Client: This site mixes greasy valine, isoleucine and leucine side chains with charged lysines, arginines and acids, mostly on strands. How does a nanobody cover the former while satisfying the latter? The target is a C-type lysozyme inhibitor domain-containing protein from a Gammaproteobacteria bacterium.

Target: MSQIKKFFSLLLFYFTVIHTNSANELFVCTSMNQDNNTTDNWLLNNDNNTIEKSNTYSDDTLGGFKITKSDNKSLIWEKVTSKNRNTYVLDKNTMRQSITLLSISEDGKMTLDKRFFATCQSIKSSSVK

Starting nanobody, numbered sequentially: QVQLVESGGGLVQAGGSLRLSCAASGITLSTYFVGWYRQAPGKERELVAGIIVDFDYTYYADSVKGRFTISRDNAKNTVYLQMNSLKPEDTAVYYCAAFRLFSDDYKYWGQGTQVTVSS

Modelled complex:
């Protein structure tokens, strides 16, 4: 009984340390200018430099994002298709996000469709640190 | 009170070059998204190139990639569009725009500068 509790305690600590060292980061971004409180979850994996949207039920909205800039000031990623270019800009100091939707015509013209704005929170694995 | 003033337009032969300038007063461009847009007669206004000055991030429409370069001079509060290898289809009125990066409250447009590329 007590040995099993010690084992689970060590396992939880081990998982916490492993997750912290993997440096996965969840950004929970809530719209600033909508009547509804639309929330998007973005999972950043620093091990392979990928980002994905993690709170949608539609498979066609989960993938295809590419990080285009990551430094101490900003994280910028986008999804580009033949018809759309969506760019996400996160200011790491203020945790504000802008989202720019561009439409791409058949002849390659880009036109601004809409902009959205959000405030994000960074959520990391619970830390024993 | 806020002004964006474009300059550097004109008539140029195909294959030539022009440099557009967008000088701002009343705002500091470094905290804005600054875009160059163009509009040909009877067409919709299209984004050509953009810069997020504070993050040193640029992007281009595919139709101008490799030919156009957006840049800035923060001391002059000015953004530039260097246009090389110009084609007749680049003929348009070119507009500078400055949008607040994280809100829709402030959007500023210049009055435009004509670029005409003859074959």
């Amino acid at each position: 009984m007590s040995q099993i509790k010690k084992f689970f305690s060590l396992l939880l600590f081990y998982f916490t340390v492993i997750h912290t060292n993997s440096a996965n980061e969840l950004f929970v971004c809530t719209s600033m200018n909508q009547d509804n409180n639309t929330t998007d979850n973005w999972l950043l994996n620093n091990d392979n430099n990928t980002i994905e949207k993690s709170n949608t039920y539609s498979d066609d909205t989960l993938g295809g994002f590419k990080i285009t800039k990551s430094d101490n000031k900003s994280l910028i990623w986008e999804k580009v298709t033949s018809k759309n270019r969506n760019t996400y800009v996160l200011d790491k100091n203020t945790m504000r996000q802008s989202i720019t939707l561009l439409s791409i015509s058949e002849d390659g013209k880009m036109t601004l469709d809409k902009r959205f704005f959000a405030t994000c929170q960074s959520i990391k694995s619970s830390s024993v640190k | 009170q806020v002004q964006l003033v474009e300059s550097g337009g004109g008539l140029v032969q195909a294959g030539g070059s022009l440099r557009l300038s967008c000088a701002a007063s009343g705002i500091t461009l470094s905290t804005y998204f600054v875009g160059w847009y163009r509009q040909a007669p009877g067409k919709e206004r299209e984004l050509v190139a953009g810069i997020i000055v504070d993050f040193d991030y640029t992007y281009y429409a595919d139709s101008v990639k490799g030919r156009f370069t957006i840049s800035r001079d923060n001391a002059k509060n000015t953004v530039y569009l260097q246009m090389n290898s110009l084609k007749p289809e680049d003929t348009a009125v070119y507009y500078c725009a400055a949008f607040r990066l994280f809100s829709d409250d402030y959007k500023y447009w210049g009055q435009g500068t004509q670029v005409t590329v003859s074959s």

Consultant: By matching shape and polarity together. All structures and outcomes here are model predictions, and experiments might show otherwise.

Client: In the binder's CDR2, Ile52 rests on target Val89 and Asp56 grazes Lys69. Would you expect Ile52Asn with Asp56Pro to loosen the hold?

Consultant: Yes, the predicted hold loosens greatly, leaving no credible pose. Asparagine may suit greasy Val89 poorly, or proline may distort the loop.

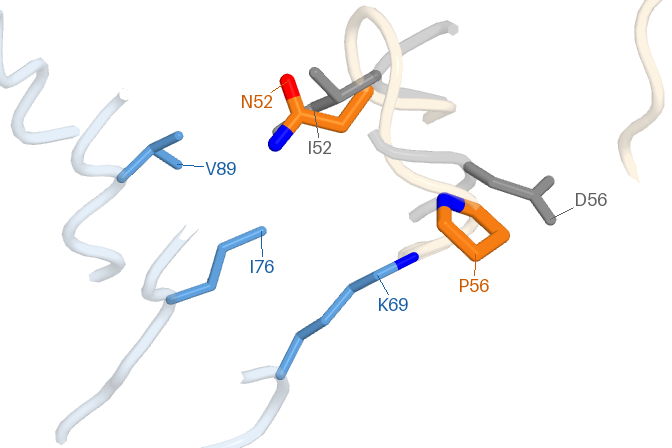
Ile52Asn and Asp56Pro overlaid on the earlier pose near target Lys69, Ile76 and Val89, with old side chains gray, new ones orange and target residues blue. In every panel, a dashed line is a polar contact in that particular model; the text follows the consensus of the predictions, so the two can differ.

Client: Binder Tyr57 hydrogen-bonds to target Thr68 and lies against Lys69 and Ile76; binder Asp104 pairs with Arg115 and touches Phe117. Claim: Tyr57Arg with Asp104Asn binds better. Agree?

Consultant: Disagree; predicted binding is far worse, with no reliable placement. Losing either the ring or the salt bridge could be responsible.

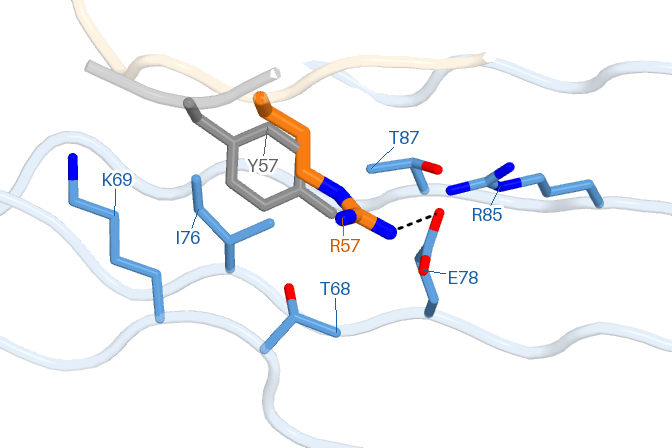
Tyr57Arg beside target Thr68, Lys69, Ile76 and Glu78.

Client: Binder Phe55 and Phe102 both touch target Val89 and Asp91. What happens to affinity with Phe55Tyr and Phe102Tyr?

Consultant: Predicted affinity rises, making this mutant the reference. Tyr55 hydrogen-bonds to Asp91, and Tyr102 gains a backbone bond to Arg96. Binder Asp54 and Tyr59 also gain polar contacts. A hydroxyl plausibly suits this acid beside a greasy patch, though neither substitution is isolated.

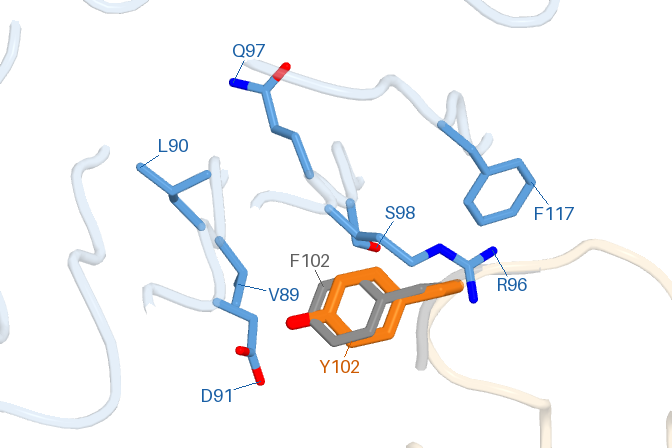
Phe102Tyr among target Val89, Asp91, Arg96, Gln97 and Ser98.

Client: In CDR3, Tyr102 lies against target Asp91 and Arg96 through Ser98, while Ser103 brushes Arg115 and Phe117. Would Tyr102Gly with Ser103Asn loosen the hold?

Consultant: Yes, sharply in the prediction, and no dependable pose emerges. This loop arrangement may need the ring, or asparagine may fit badly.

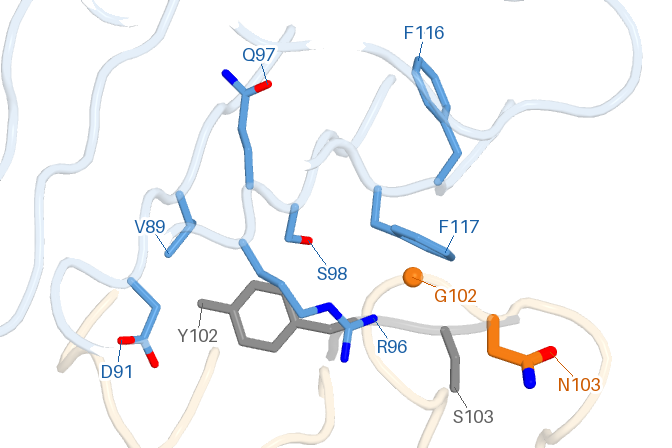
Tyr102Gly and Ser103Asn near target Asp91, Arg96, Ser98 and Phe117.

Client: At those same contacts, I claim Tyr102Thr with Ser103Leu beats the reference. Agree?

Consultant: Disagree; modelled binding is much worse and the pose uncertain. Both mutants remove the ring and enlarge residue 103, so the causes remain entangled.

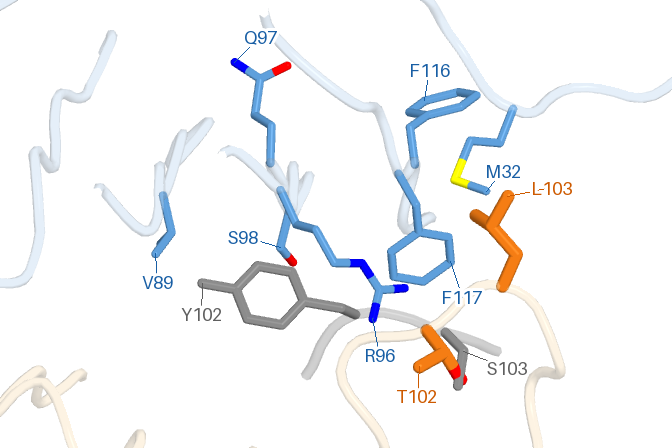
Tyr102Thr and Ser103Leu overlaid on the earlier pose near target Arg96, Ser98 and Phe117.

Client: Binder Asp54 pairs with target Lys73, and Leu101's backbone bonds to Ser98 and Arg115. What do Asp54Gly, Leu101Pro and Tyr102Ser do to affinity?

Consultant: Computed affinity falls steeply, without a convincing pose. A charge and a ring disappear, and proline cannot donate a backbone hydrogen bond; any could matter.

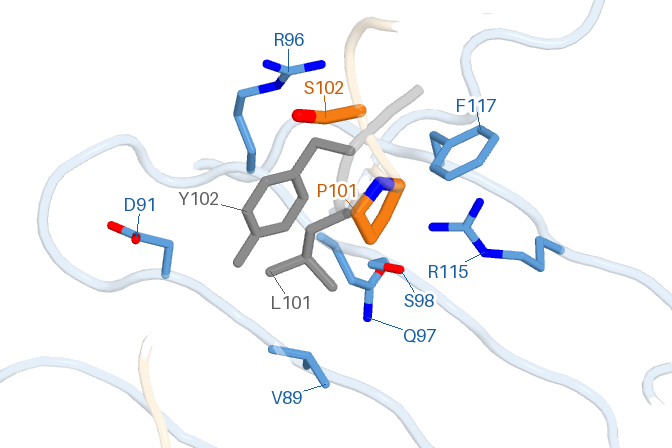
Tyr102Ser and Leu101Pro overlaid on the earlier pose near target Arg96, Ser98 and Arg115.

Client: Asp54 has that salt bridge, and binder Arg100 bonds to target Arg115 through its backbone. Would Asp54Glu with Arg100Lys loosen the hold?

Consultant: No, the predicted hold tightens, and this becomes the reference. Lys100 keeps the backbone bond, but Glu54 loses the bridge and approaches like-charged Asp91. These contacts don't explain the gain.

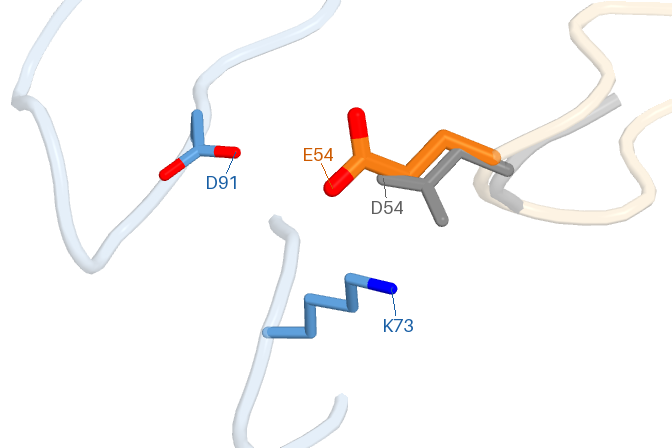
Asp54Glu near target Lys73 and Asp91.

Client: Binder Tyr55 bonds to target Asp91, while Tyr57 now bonds to Thr68 and Glu78. Claim: Tyr55Glu with Tyr57Ile binds better. Agree?

Consultant: Disagree; it is predicted to bind far worse, with no trustworthy pose. Glutamate probably repels Asp91, and isoleucine's side chain cannot hydrogen-bond.

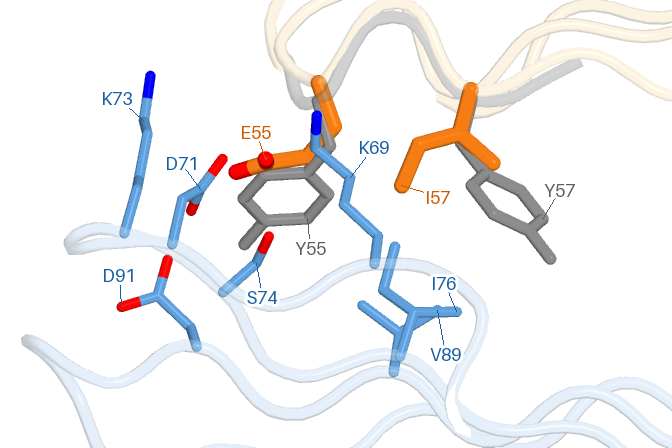
Tyr57Ile and Tyr55Glu overlaid on the earlier pose near target Lys69, Ile76, Val89 and Asp91.

Client: Tyr55 also covers target Ser74 and Val89, and binder Phe99 touches Leu112 and Arg115. What happens with Tyr55Phe and Phe99Arg?

Consultant: Predicted affinity drops heavily, and placement becomes unreliable. The starting design accommodates Phe55, so I suspect a positive charge beside Arg115, though the lost hydroxyl may contribute.

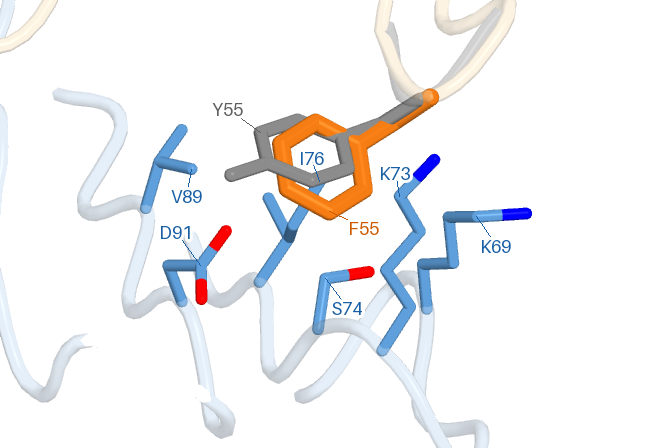
Tyr55Phe overlaid on the earlier pose near target Ser74, Val89 and Asp91.

Client: Phe99 has those contacts, Leu101 holds target Ser98 and Arg115, and binder Tyr106 has no steady partner. Would Phe99His, Leu101Gly and Tyr106Ala loosen the hold?

Consultant: No, the modelled hold tightens, and all three enter the reference. His99 keeps Leu112, Gly101 only skims the target, and Ala106 stays uninvolved. Binder Phe33, in CDR1, now meets Thr100, Leu112 and Arg115. Smaller side chains may let the loops reseat.

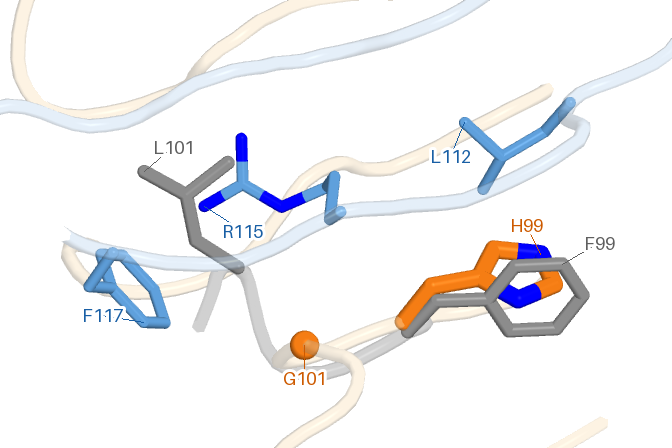
Leu101Gly and Phe99His near target Leu112, Arg115 and Phe117, with the old binder overlaid on the new pose.

Client: Binder Tyr57 bonds to target Thr68 and Glu78 and covers Ile76 and Thr87; binder Thr58 grazes Arg85. Claim: Tyr57Trp with Thr58Ile binds better. Agree?

Consultant: Disagree; predicted binding is far worse. Trp57 keeps the packing and the Glu78 bond but loses the Thr68 bond, and Tyr55 loses its backbone bond to Lys69. Ile58 still only grazes Arg85. The added bulk may displace CDR2.

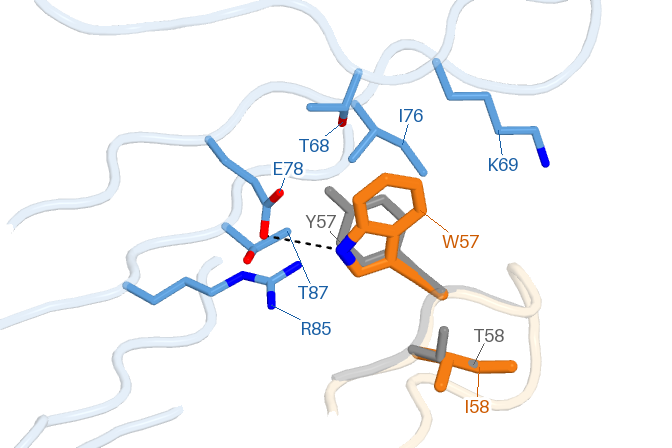
Tyr57Trp and Thr58Ile near target Thr68, Ile76, Glu78 and Arg85.

Client: Binder Tyr55 bonds to target Lys69 and Asp91, and Lys100's backbone to Arg115. What do Tyr55Met and Lys100Pro do to affinity?

Consultant: Computed affinity falls a long way. Met55 still covers Ser74, Val89 and Asp91, but all three hydrogen bonds vanish, suggesting that packing alone cannot replace them.

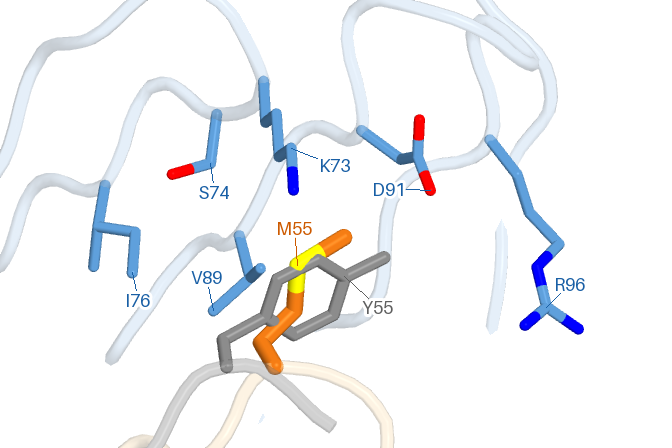
Tyr55Met beside target Ser74, Val89 and Asp91.

Client: Binder His99 touches target Leu112. Tyr102 now lies against Gln34 and Lys114, bonding backbone to backbone with Arg115. Would His99Tyr with Tyr102Gly loosen the hold?

Consultant: No, the predicted hold tightens, giving a new reference. Tyr99 spans Leu112, Lys114 and Arg115, while Gly102 keeps the backbone bond. Gly102 fares badly in the earlier mutant with Asn103, so its effect probably depends on its neighbours.

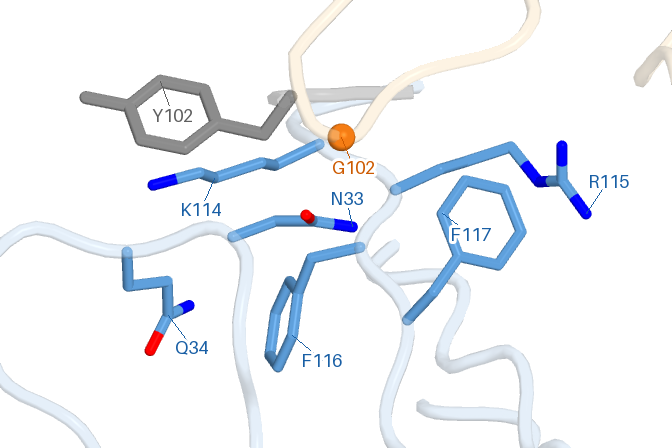
Tyr102Gly near target Gln34, Lys114 and Arg115.

Client: Binder Phe33 covers target Leu112, Tyr57 bonds to Thr68 and Glu78, and Tyr59 bonds to Thr87 beside Arg85 and Leu102. Claim: Phe33Tyr, Tyr57Lys and Tyr59Leu together bind better. Agree?

Consultant: Disagree; modelled binding is much worse, with no clear pose. Removing two hydrogen-bonding rings seems the likeliest cause, though Tyr33 could contribute.

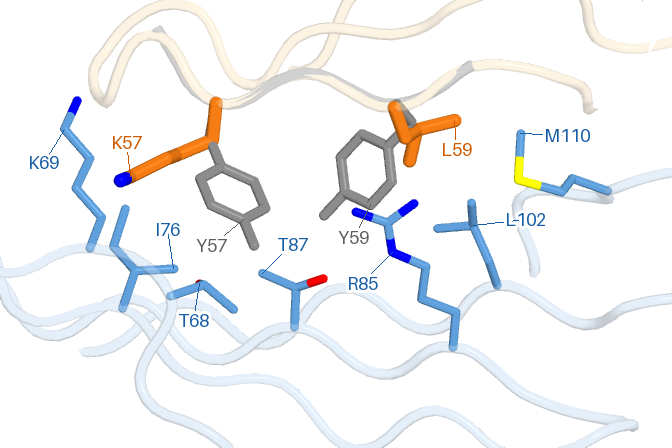
Tyr57Lys and Tyr59Leu overlaid on the earlier pose near target Thr68, Arg85, Thr87 and Leu102.

Client: Binder Tyr99 spans target Leu112, Lys114 and Arg115, and Gly101 skims Arg115 and Phe117. What happens with Tyr99Trp and Gly101Met?

Consultant: Predicted affinity falls sharply. Met101 reaches Phe116 and Phe117, but Trp99 loses Lys114, and binder Glu54 loses a backbone bond to Lys73. Extra bulk may shift the whole binder.

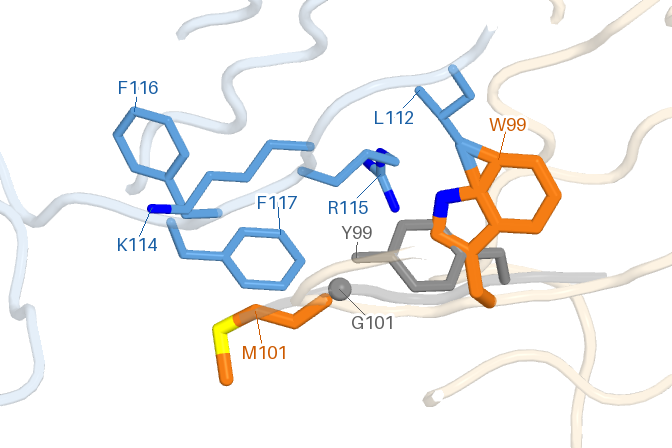
Tyr99Trp and Gly101Met near target Leu112, Lys114, Phe116 and Phe117.

Client: With Tyr57 bonding to target Thr68 and Glu78, and Tyr99 covering those three residues, would Tyr57His with Tyr99Leu loosen the hold?

Consultant: No, the predicted hold is about unchanged, and the reference stays. His57 loses Thr68 but bonds to Glu78 and Arg85, and binder Thr58 gains a backbone bond to Arg85. Leu99 touches only Leu112. Gains and losses plausibly cancel.

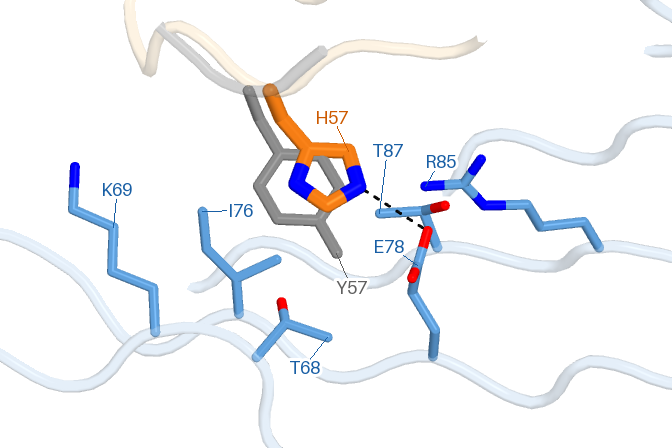
Tyr57His among target Thr68, Ile76, Glu78, Arg85 and Thr87.

Client: Which design comes out best?

Consultant: The one carrying Asp54Glu, Phe55Tyr, Phe99Tyr, Arg100Lys, Leu101Gly, Phe102Gly and Tyr106Ala. It has a confidently modelled interface and is predicted to bind far better than the start.

Final nanobody: QVQLVESGGGLVQAGGSLRLSCAASGITLSTYFVGWYRQAPGKERELVAGIIVEYDYTYYADSVKGRFTISRDNAKNTVYLQMNSLKPEDTAVYYCAAYKGGSDDAKYWGQGTQVTVSS

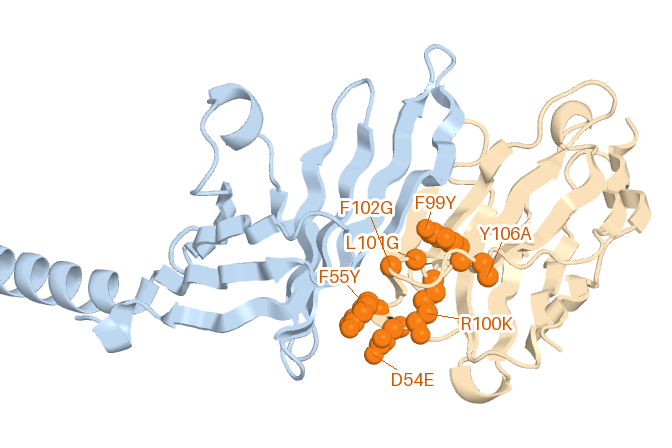
The final complex, with the target pale blue, the binder pale orange and side chains that differ from the start as orange spheres.

Client: So what does this target want?

Consultant: The predictions favor polar rings in CDR2: Tyr55 over target Val89 and bonded to Asp91, Tyr57 or possibly histidine reaching Glu78, and Tyr59 bonded to Thr87. They favor binder Phe33 and a moderately sized, uncharged residue 99 against Leu112. CDR3 holds Arg115 through the backbone at 100 and 102, with glycines at 101 and 102 suiting this arrangement. Framework Glu46 and Leu47 add packing on target Lys109 and Met110.

They disfavor prolines at 56, 100 and 101, tryptophan at 57 or 99, positive charge at those two positions, acid at 55 and larger residues at 103. Each substitution comes with others, so these preferences remain inferences.